A single methionine stands out in this site, the only one among the target residues there. It lies on a helix beside an exposed strand, with oily leucines and valines nearby and a scatter of acidic side chains around them. A binder has to satisfy both characters at once: greasy contacts for the methionine and its neighbours, and the right polar or charged groups for the rest.

The target is cytidylate kinase from Spirochaetota, an enzyme that phosphorylates CMP and dCMP. The binder is a 94-residue minibinder. Everything below, structures and outcomes alike, comes from computation; nobody has measured whether any of these designs binds.

Target sequence: MRVAISGKSGCGNTTVSTMVASRMGYPLINFTFRNLAKERGIEFWDFCRLAEKDDSIDRELDARQVAMAMETTDCVLGSRLAIWVLEKADLKVYLTATTEERARRIQKREGGTLSQRMDETRKRDENDSARYKRIYGIDNTDPSVADLVIETDELSPEQIVNMIIGEIHSRLAGTDLSGL

Starting binder sequence: MSRRLRRRAERALEALLREGGWLTPRRQEEFRRLADAIARSPDPDPDIVRGLRKLAAQGPSGREFGDRVRFKLPPAAERFARRILRYLDRLERA

In silico complex, binder last:
């Protein structure tokens, strides 16, 4: 089963994707922007500056992650766009959280004031939304392609992961709506 | 079957249709209660009971999750929700 997990910065995508992959014994698709920079022989920060001016770099990263996922029968792909770009995912999970909760999670991990992290989070959301709309015509706030949407504000990573694993097992068992 | 149970289930079915097929743990519970009530009635439609129970079994469950979790049902569920609403309307008129 191919599992795609998406959410805005601070929704817990990396943690949840890593835990699901570990618990299921599935490959985690972990090809990153840094890996692509290294393959091209370009220093990471120089590559970031190139990507700001060249949408094809984003498209290449997403295409590589999709290609890696499609070379397996079972995997987890966690990224901001996974549920849209991995069209043949068997389960698509969208994680949400309030801006304040996402900022608190980032503050806990990286420090700083909550006010600073909220401002950064809002700016990143605006930039990401504009970028995804420009590159793919994707509204990354519209979860309509998802199978499962989870509001994470008051849920632990363990609760979220258990829900996702429960749905994976349900689909593997063939429990469905046939015969309705 | 109580009028209150029926109205809550009708509202849950109508919301599901209005919102494009999203199921929540709260709606699962309403559908489960409706299925049980119909199954205990004098002349239950077994296809309605079976379908409601299948619908209520979809996706993550747990009353503590309420509306924090939404599960997307396939298009067939919307057609079945309309069938359930018509069934309930017939029961009311009988």
């Amino acid at each position: 089963m191919r599992v795609a997990i998406s959410g805005k910065s601070g929704c817990g995508n990396t943690t949840v994707s890593t835990m699901v992959a570990s618990r299921m014994g599935y490959p985690l698709i972990n090809f990153t922007f840094r890996n692509l920079a290294k393959e091209r022989g370009i220093e990471f920060w120089d590559f970031c500056r190139l990507a700001e001016k060249d949408d094809s770099i984003d498209r290449e990263l997403d295409a590589r992650q999709v290609a890696m996922a499609m070379e397996t029968t079972d995997c987890v792909l966690g990224s901001r766009l996974a549920i849209w770009v991995l069209e043949k995912a068997d389960l698509k999970v969208y994680l949400t959280a309030t801006t304040e909760e996402r900022a608190r999670r980032i503050q806990k991990r990286e420090g700083g004031t909550l006010s600073q992290r909220m401002d950064e989070t809002r700016k990143r959301d605006e930039n990401d939304s504009a970028r995804y709309k420009r590159i793919y015509g994707i509204d990354n706030t519209d979860p309509s392609v998802a199978d499962l949407v989870i509001e994470t504000d008051e849920l632990s990573p363990e609760q979220i992961v258990n829900m996702i694993i429960g749905e994976i097992h349900s689909r593997l068992a063939g429990t469905d709506l046939s015969g309705l | 079957m109580s009028r209150r149970l029926r109205r809550r289930a009708e509202r849950a079915l109508e919301a599901l249709l209005r919102e494009g097929g999203w199921l929540t743990p709260r709606r699962q519970e309403e559908f489960r209660r409706l299925a049980d009530a119909i199954a205990r009635s004098p002349d239950p439609d077994p296809d309605i009971v079976r379908g409601l129970r299948k619908l209520a079994a979809q996706g993550p469950s747990g009353r503590e999750f309420g509306d924090r979790v939404r599960f997307k049902l396939p298009p067939a569920a919307e057609r079945f929700a309309r069938r359930i609403l018509r069934y309930l309307d017939r029961l009311e008129r009988a």

The methionine is M163 of the target, and in the starting model the binder's P60, F65 and V69 all rest against it. Alongside, the binder's R70 pairs backbone to backbone with the target's V149, and its K72 does the same with D147. The binder's R68 forms a salt bridge with the target's E154. Further along, Q58 and P74 touch L177, and F80 covers L180. Each round changes the parent sequence, meaning the best design so far, and a change is carried forward only if the prediction improves.

Is binding to the target preserved in the K54Y variant?

Result: No, it's predicted to be much reduced, so the parent sequence stays as it is. K54 sits on the binder's third helix, where its side chain hydrogen-bonds to the backbone of the target's S178. Y54 gives that up and lies against T175 and L177 instead. Meanwhile the binder's Q58 and P74 both lose their contact with L177. A likely reason is size: the bulky ring may crowd its neighbours off that leucine.

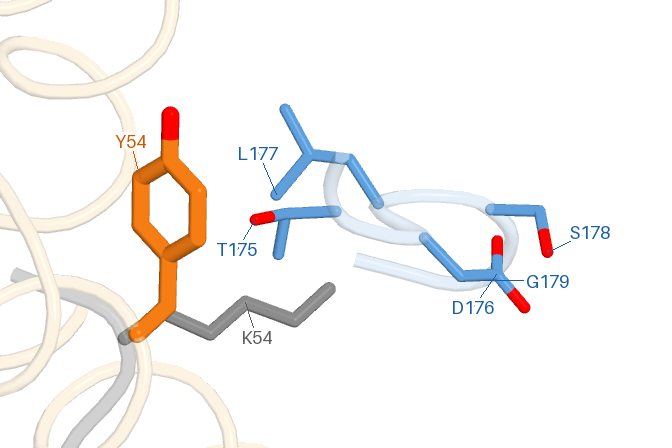
K54Y on the binder, with the old side chain in gray, the new one in orange and the target's T175, L177 and S178 among the residues in blue. Only one of the repeated predictions is pictured each time, with dashes for its possible hydrogen bonds; only those that persist from model to model count as bonds in the text.

Does the Q58W variant weaken or strengthen the association of the binder with the target?

Result: It weakens it, by a wide margin in the prediction, and the mutation is dropped. Q58 is a loop residue resting on the target's L177. W58 keeps that contact and adds S170, plus a hydrogen bond to E167, so locally it looks like a gain. The cost shows up next door, where the binder's P60 lets go of L148 and F65 lets go of L155. The large tryptophan probably displaces the loop around it.

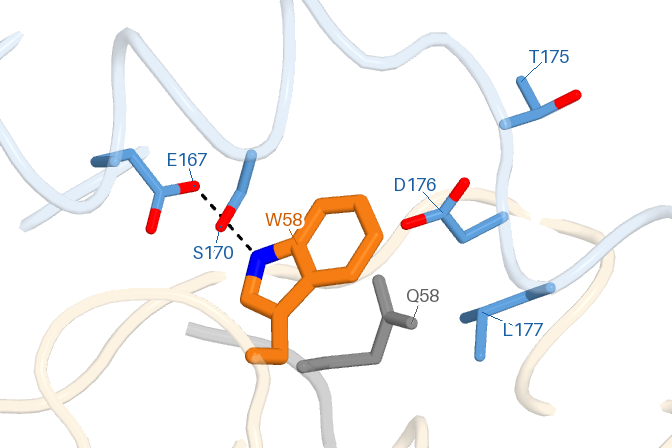
Q58W on the binder, near the target's E167, S170 and L177.

Identify the impact of F71T on the binding strength of this binder.

Result: Predicted binding strength decreases sharply, and F71 stays. This residue is on the binder's strand, where its ring covers the target's L148 and E167. T71 only grazes those two and D147. P60 also loses both of its contacts, L148 and M163. R70 picks up a salt bridge with E151, but that doesn't rescue the design. Threonine's polar hydroxyl is probably a poor substitute for an oily side chain against L148.

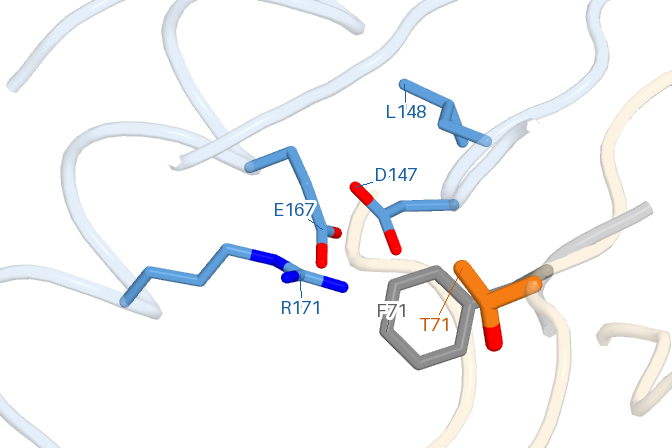
F71T on the binder, facing the target's D147, L148 and E167.

Is binding to the target preserved in the F80I variant?

Result: No, the model predicts a large loss, and the parent sequence is unchanged. F80, on the binder's fourth helix, packs against the target's L180. I80 still does so and reaches L177 as well. Around it, though, K54 loses its hydrogen bond to S178, and Q58 and P74 both come away from L177. Isoleucine is just as oily but lacks the flat aromatic ring, which may be what holds this corner in order.

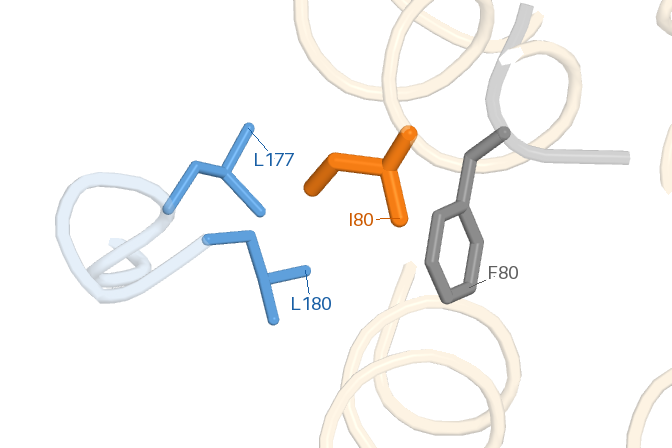
F80I on the binder, against the target's L177 and L180.

Does the K54M/A77R variant weaken or strengthen the association of the binder with the target?

Result: It weakens it substantially, according to the prediction, and neither mutation is kept. M54 loses the lysine's hydrogen bond to S178 and makes only glancing contact with D176 and L177. On the fourth helix, A77 hardly meets the target, while the much longer R77 lies against L177. Elsewhere, F71 loses its contact with E167. Since the two mutations arrive together, the round can't say which one does the damage.

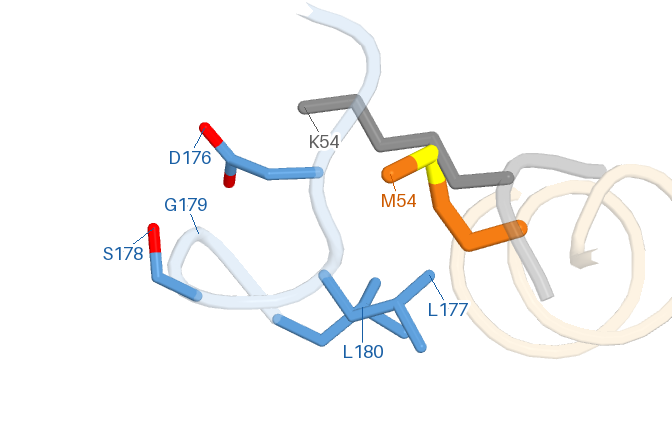
K54M on the binder, near the target's L177, S178 and L180.

Identify the impact of G59A on the binding strength of this binder.

Result: Binding strength is predicted to drop markedly, and G59 remains. This loop glycine only brushes the target's E167, and A59 has no lasting contact at all. The larger changes are in its neighbours: K54 loses its hydrogen bond to S178 and P60 leaves L148, although L55 gains contact with L177 and L180. Even one extra methyl group may be too much for this tight loop.

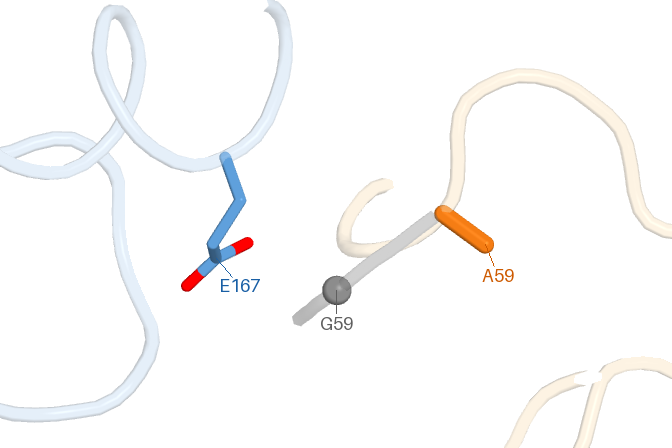
G59A on the binder, beside the target's E167.

Is binding to the target preserved in the L55I variant?

Result: Preserved and improved, in the prediction, so I55 joins the parent sequence. L55 is on the third helix, next to K54, and lightly touches the target's L177. I55 makes an equally light contact with L180 instead. The swap trades one oily side chain for another of the same size, and contacts this faint don't explain the gain.

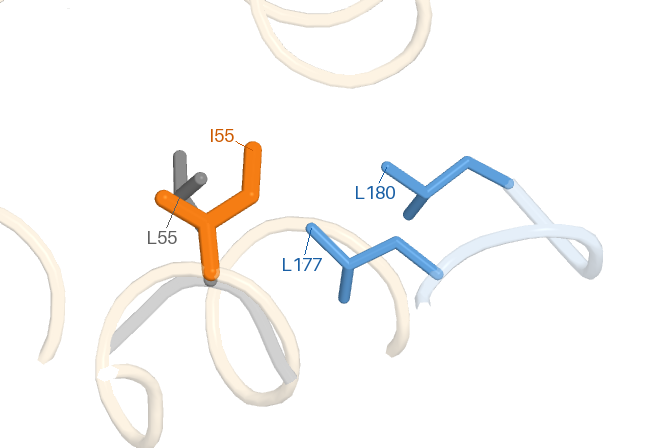
L55I on the binder, near the target's L177 and L180.

Does the K72F/A76V variant weaken or strengthen the association of the binder with the target?

Result: It weakens it severely, as modelled, and both mutations are discarded. K72 is a busy loop residue: its side chain hydrogen-bonds to the backbone of the target's S144, its own backbone pairs with D147, and it also lies against D147. A76, on the fourth helix, just brushes L180. With F72 and V76 in place, the model no longer settles on a reliable docking, so there are no new contacts to read. Losing the lysine's positive charge beside the acidic D147 is a plausible cause, but A76V changes at the same time.

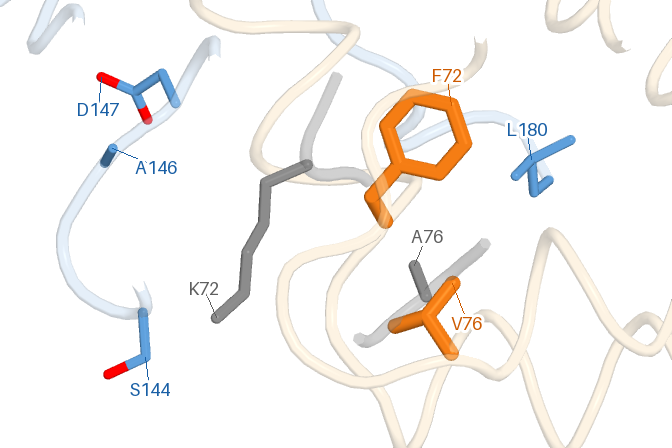
K72F/A76V laid onto the parent's pose, with the target's S144, D147 and L180 drawn.

Identify the impact of R70F on the binding strength of this binder.

Result: Predicted binding strength falls steeply, and R70 stays. This strand residue pairs with V149 through its backbone and rests its side chain on the same valine. With F70, the model can't place the binder with any certainty. Phenylalanine is oily enough for a valine, so the missing positive charge is the likelier problem, given the acidic residues in the area.

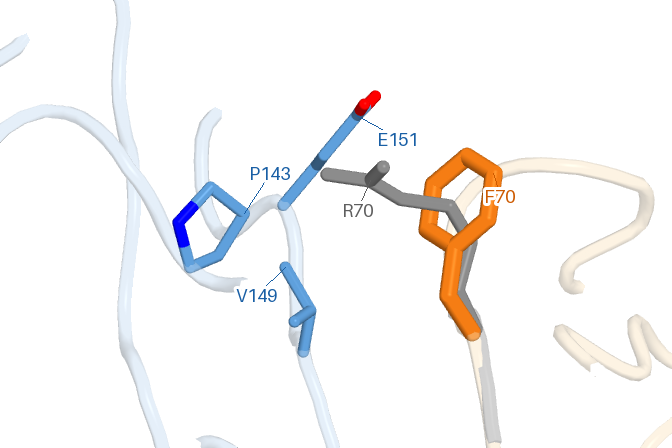
R70F on the binder, near the target's P143, V149 and E151.

Is binding to the target preserved in the R70Q variant?

Result: No, it's expected to be greatly reduced, and the parent sequence keeps its arginine. This time the docking holds and the backbone pairing with V149 survives, but Q70 no longer lies against that valine. Glutamine is polar like arginine but shorter and uncharged, so this loss also fits a need for the charge.

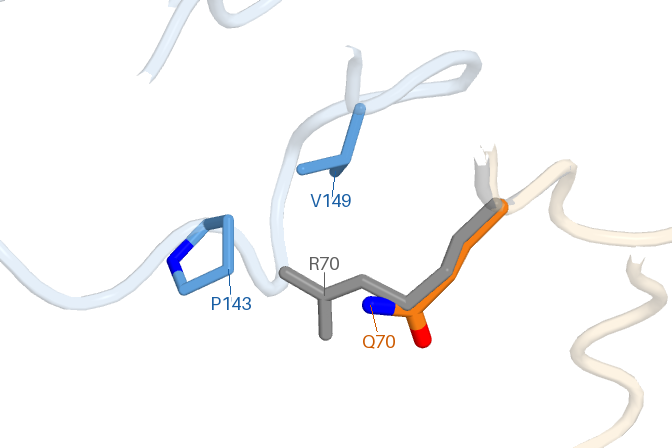
R70Q on the binder, beside the target's P143 and V149.

Does the L17A/R70F variant weaken or strengthen the association of the binder with the target?

Result: It weakens it, again by a large predicted margin, and neither mutation is adopted. L17 is on the first helix and has no steady contact with the target, either as leucine or as alanine. F70 keeps the backbone pairing, still covers V149 and even adds E151. The contacts therefore don't account for the loss, though the missing arginine charge remains a possible factor.

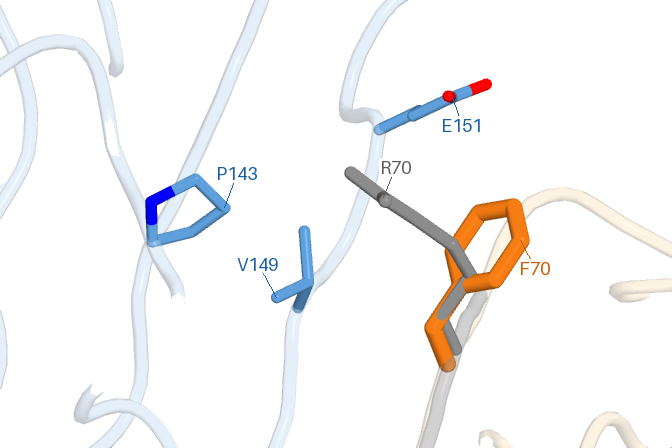
R70F from the L17A/R70F pair, near the target's V149 and E151.

Identify the impact of K54M/F71V on the binding strength of this binder.

Result: Binding strength increases in the prediction, and both mutations enter the parent sequence. In the parent carrying I55, K54 has already lost its hydrogen bond to S178 and merely skims L177, G179 and L180. M54 settles properly against L177 and L180. On the strand, F71 lies against E167, while the smaller V71 touches D147, L148, E167 and R171 only lightly. An uncharged, flexible side chain plausibly suits the two leucines better than a lysine does, but the pair isn't separated here, so the credit is shared.

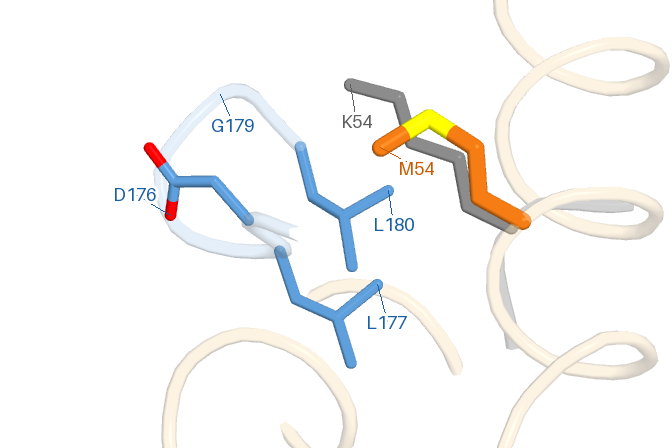
K54M from the K54M/F71V pair, against the target's L177 and L180.

Is binding to the target preserved in the K72N variant?

Result: No, it's predicted to be heavily reduced, and K72 stays. The lysine's links to S144 and D147 can't be traced in the variant, because the model finds no dependable position for the binder. Asparagine is polar but shorter and uncharged, so it probably can't replace a lysine beside D147.

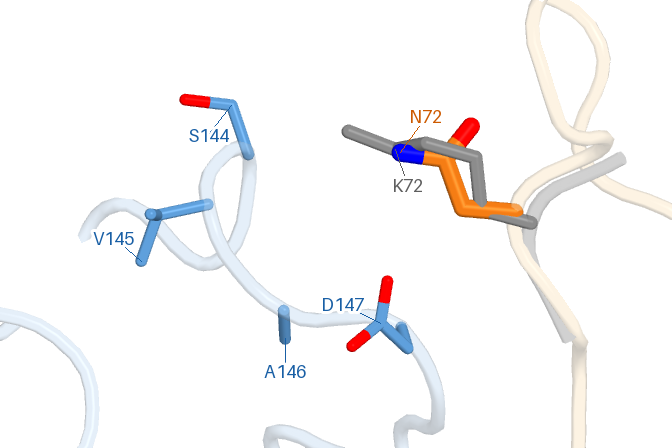
K72N on the binder, facing the target's S144 and D147.

Does the W22F/R70V variant weaken or strengthen the association of the binder with the target?

Result: It weakens it drastically, in the model's estimate, and both mutations are rejected. W22, in a loop, covers the target's A146 and V149, while R70 adds its backbone pairing and side-chain contact at V149. Once both are changed, the predicted docking becomes too uncertain to interpret. V70 removes the arginine's charge, as the other replacements there do, but the part played by F22 can't be isolated.

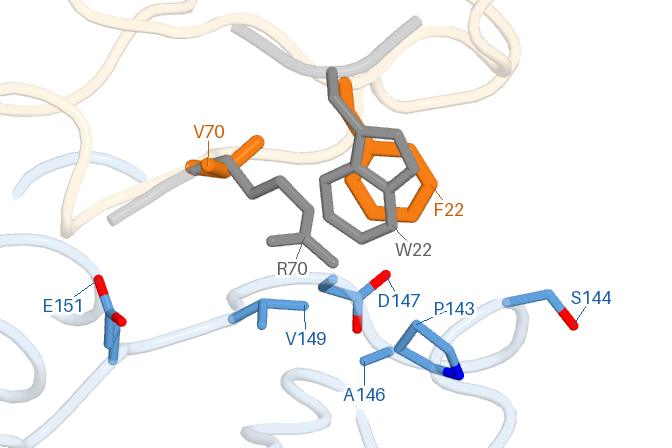
W22F/R70V on the binder, around the target's A146 and V149.

Identify the impact of W22Y/R68Y on the binding strength of this binder.

Result: Predicted binding strength decreases greatly, and the parent sequence stands. R68 pairs with E151 through its backbone and forms a salt bridge with E154; W22 covers A146 and V149. The variant has no trustworthy docked position in which to look for these contacts. Y68 can't make a salt bridge with E154, which may well contribute, though W22Y could matter too.

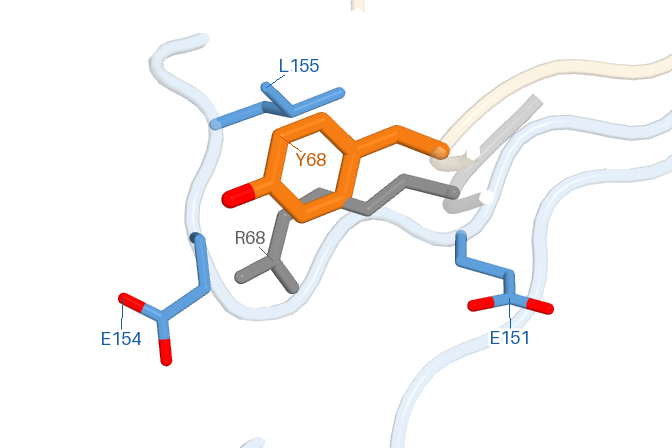
R68Y from the W22Y/R68Y pair, near the target's E151, E154 and L155.

The best design overall is therefore the parent sequence that has stood since K54M/F71V. It differs from the start by K54M, L55I and F71V, and it is predicted to bind better than the starting design.

Final binder sequence: MSRRLRRRAERALEALLREGGWLTPRRQEEFRRLADAIARSPDPDPDIVRGLRMIAAQGPSGREFGDRVRVKLPPAAERFARRILRYLDRLERA

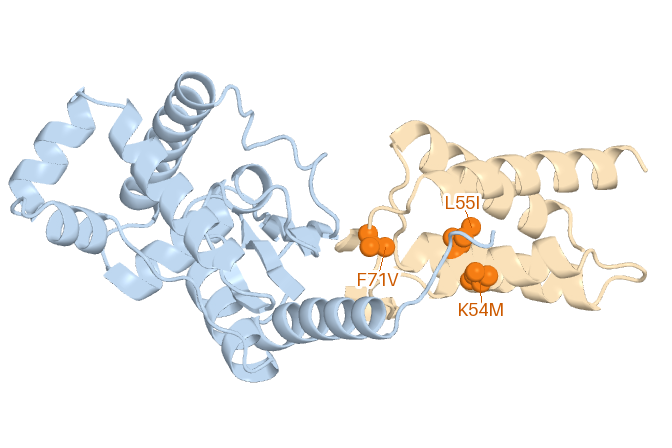
The whole final complex, with the target in pale blue, the binder in pale orange and the changed side chains K54M, L55I and F71V as orange spheres.

What does this target want from a binder? Along its strand, the predictions favor positive charge at two places. Position 70 does best as arginine: phenylalanine and glutamine each fail alone, and phenylalanine and valine fail in pairs. Position 72 does best as lysine, since asparagine fails alone and phenylalanine fails alongside A76V. Arginine at 68, with its salt bridge to E154, and tryptophan at 22, over A146 and V149, look worth keeping, but they were only tested in combination.

Around L177 and L180, the predictions favor oily side chains of the right shape. Isoleucine at 55 helps by itself. Methionine at 54 does well together with valine at 71 but poorly together with A77R, so its own value is unsettled. Position 71 tolerates valine in that pairing, while threonine fails. Position 80 prefers phenylalanine to isoleucine.

The things to avoid are bulky rings at 54 and 58, any added bulk at G59, and uncharged replacements at 70 and 72. A new contact is also no guarantee: W58 and I80 both gain one, and both are predicted to bind far worse.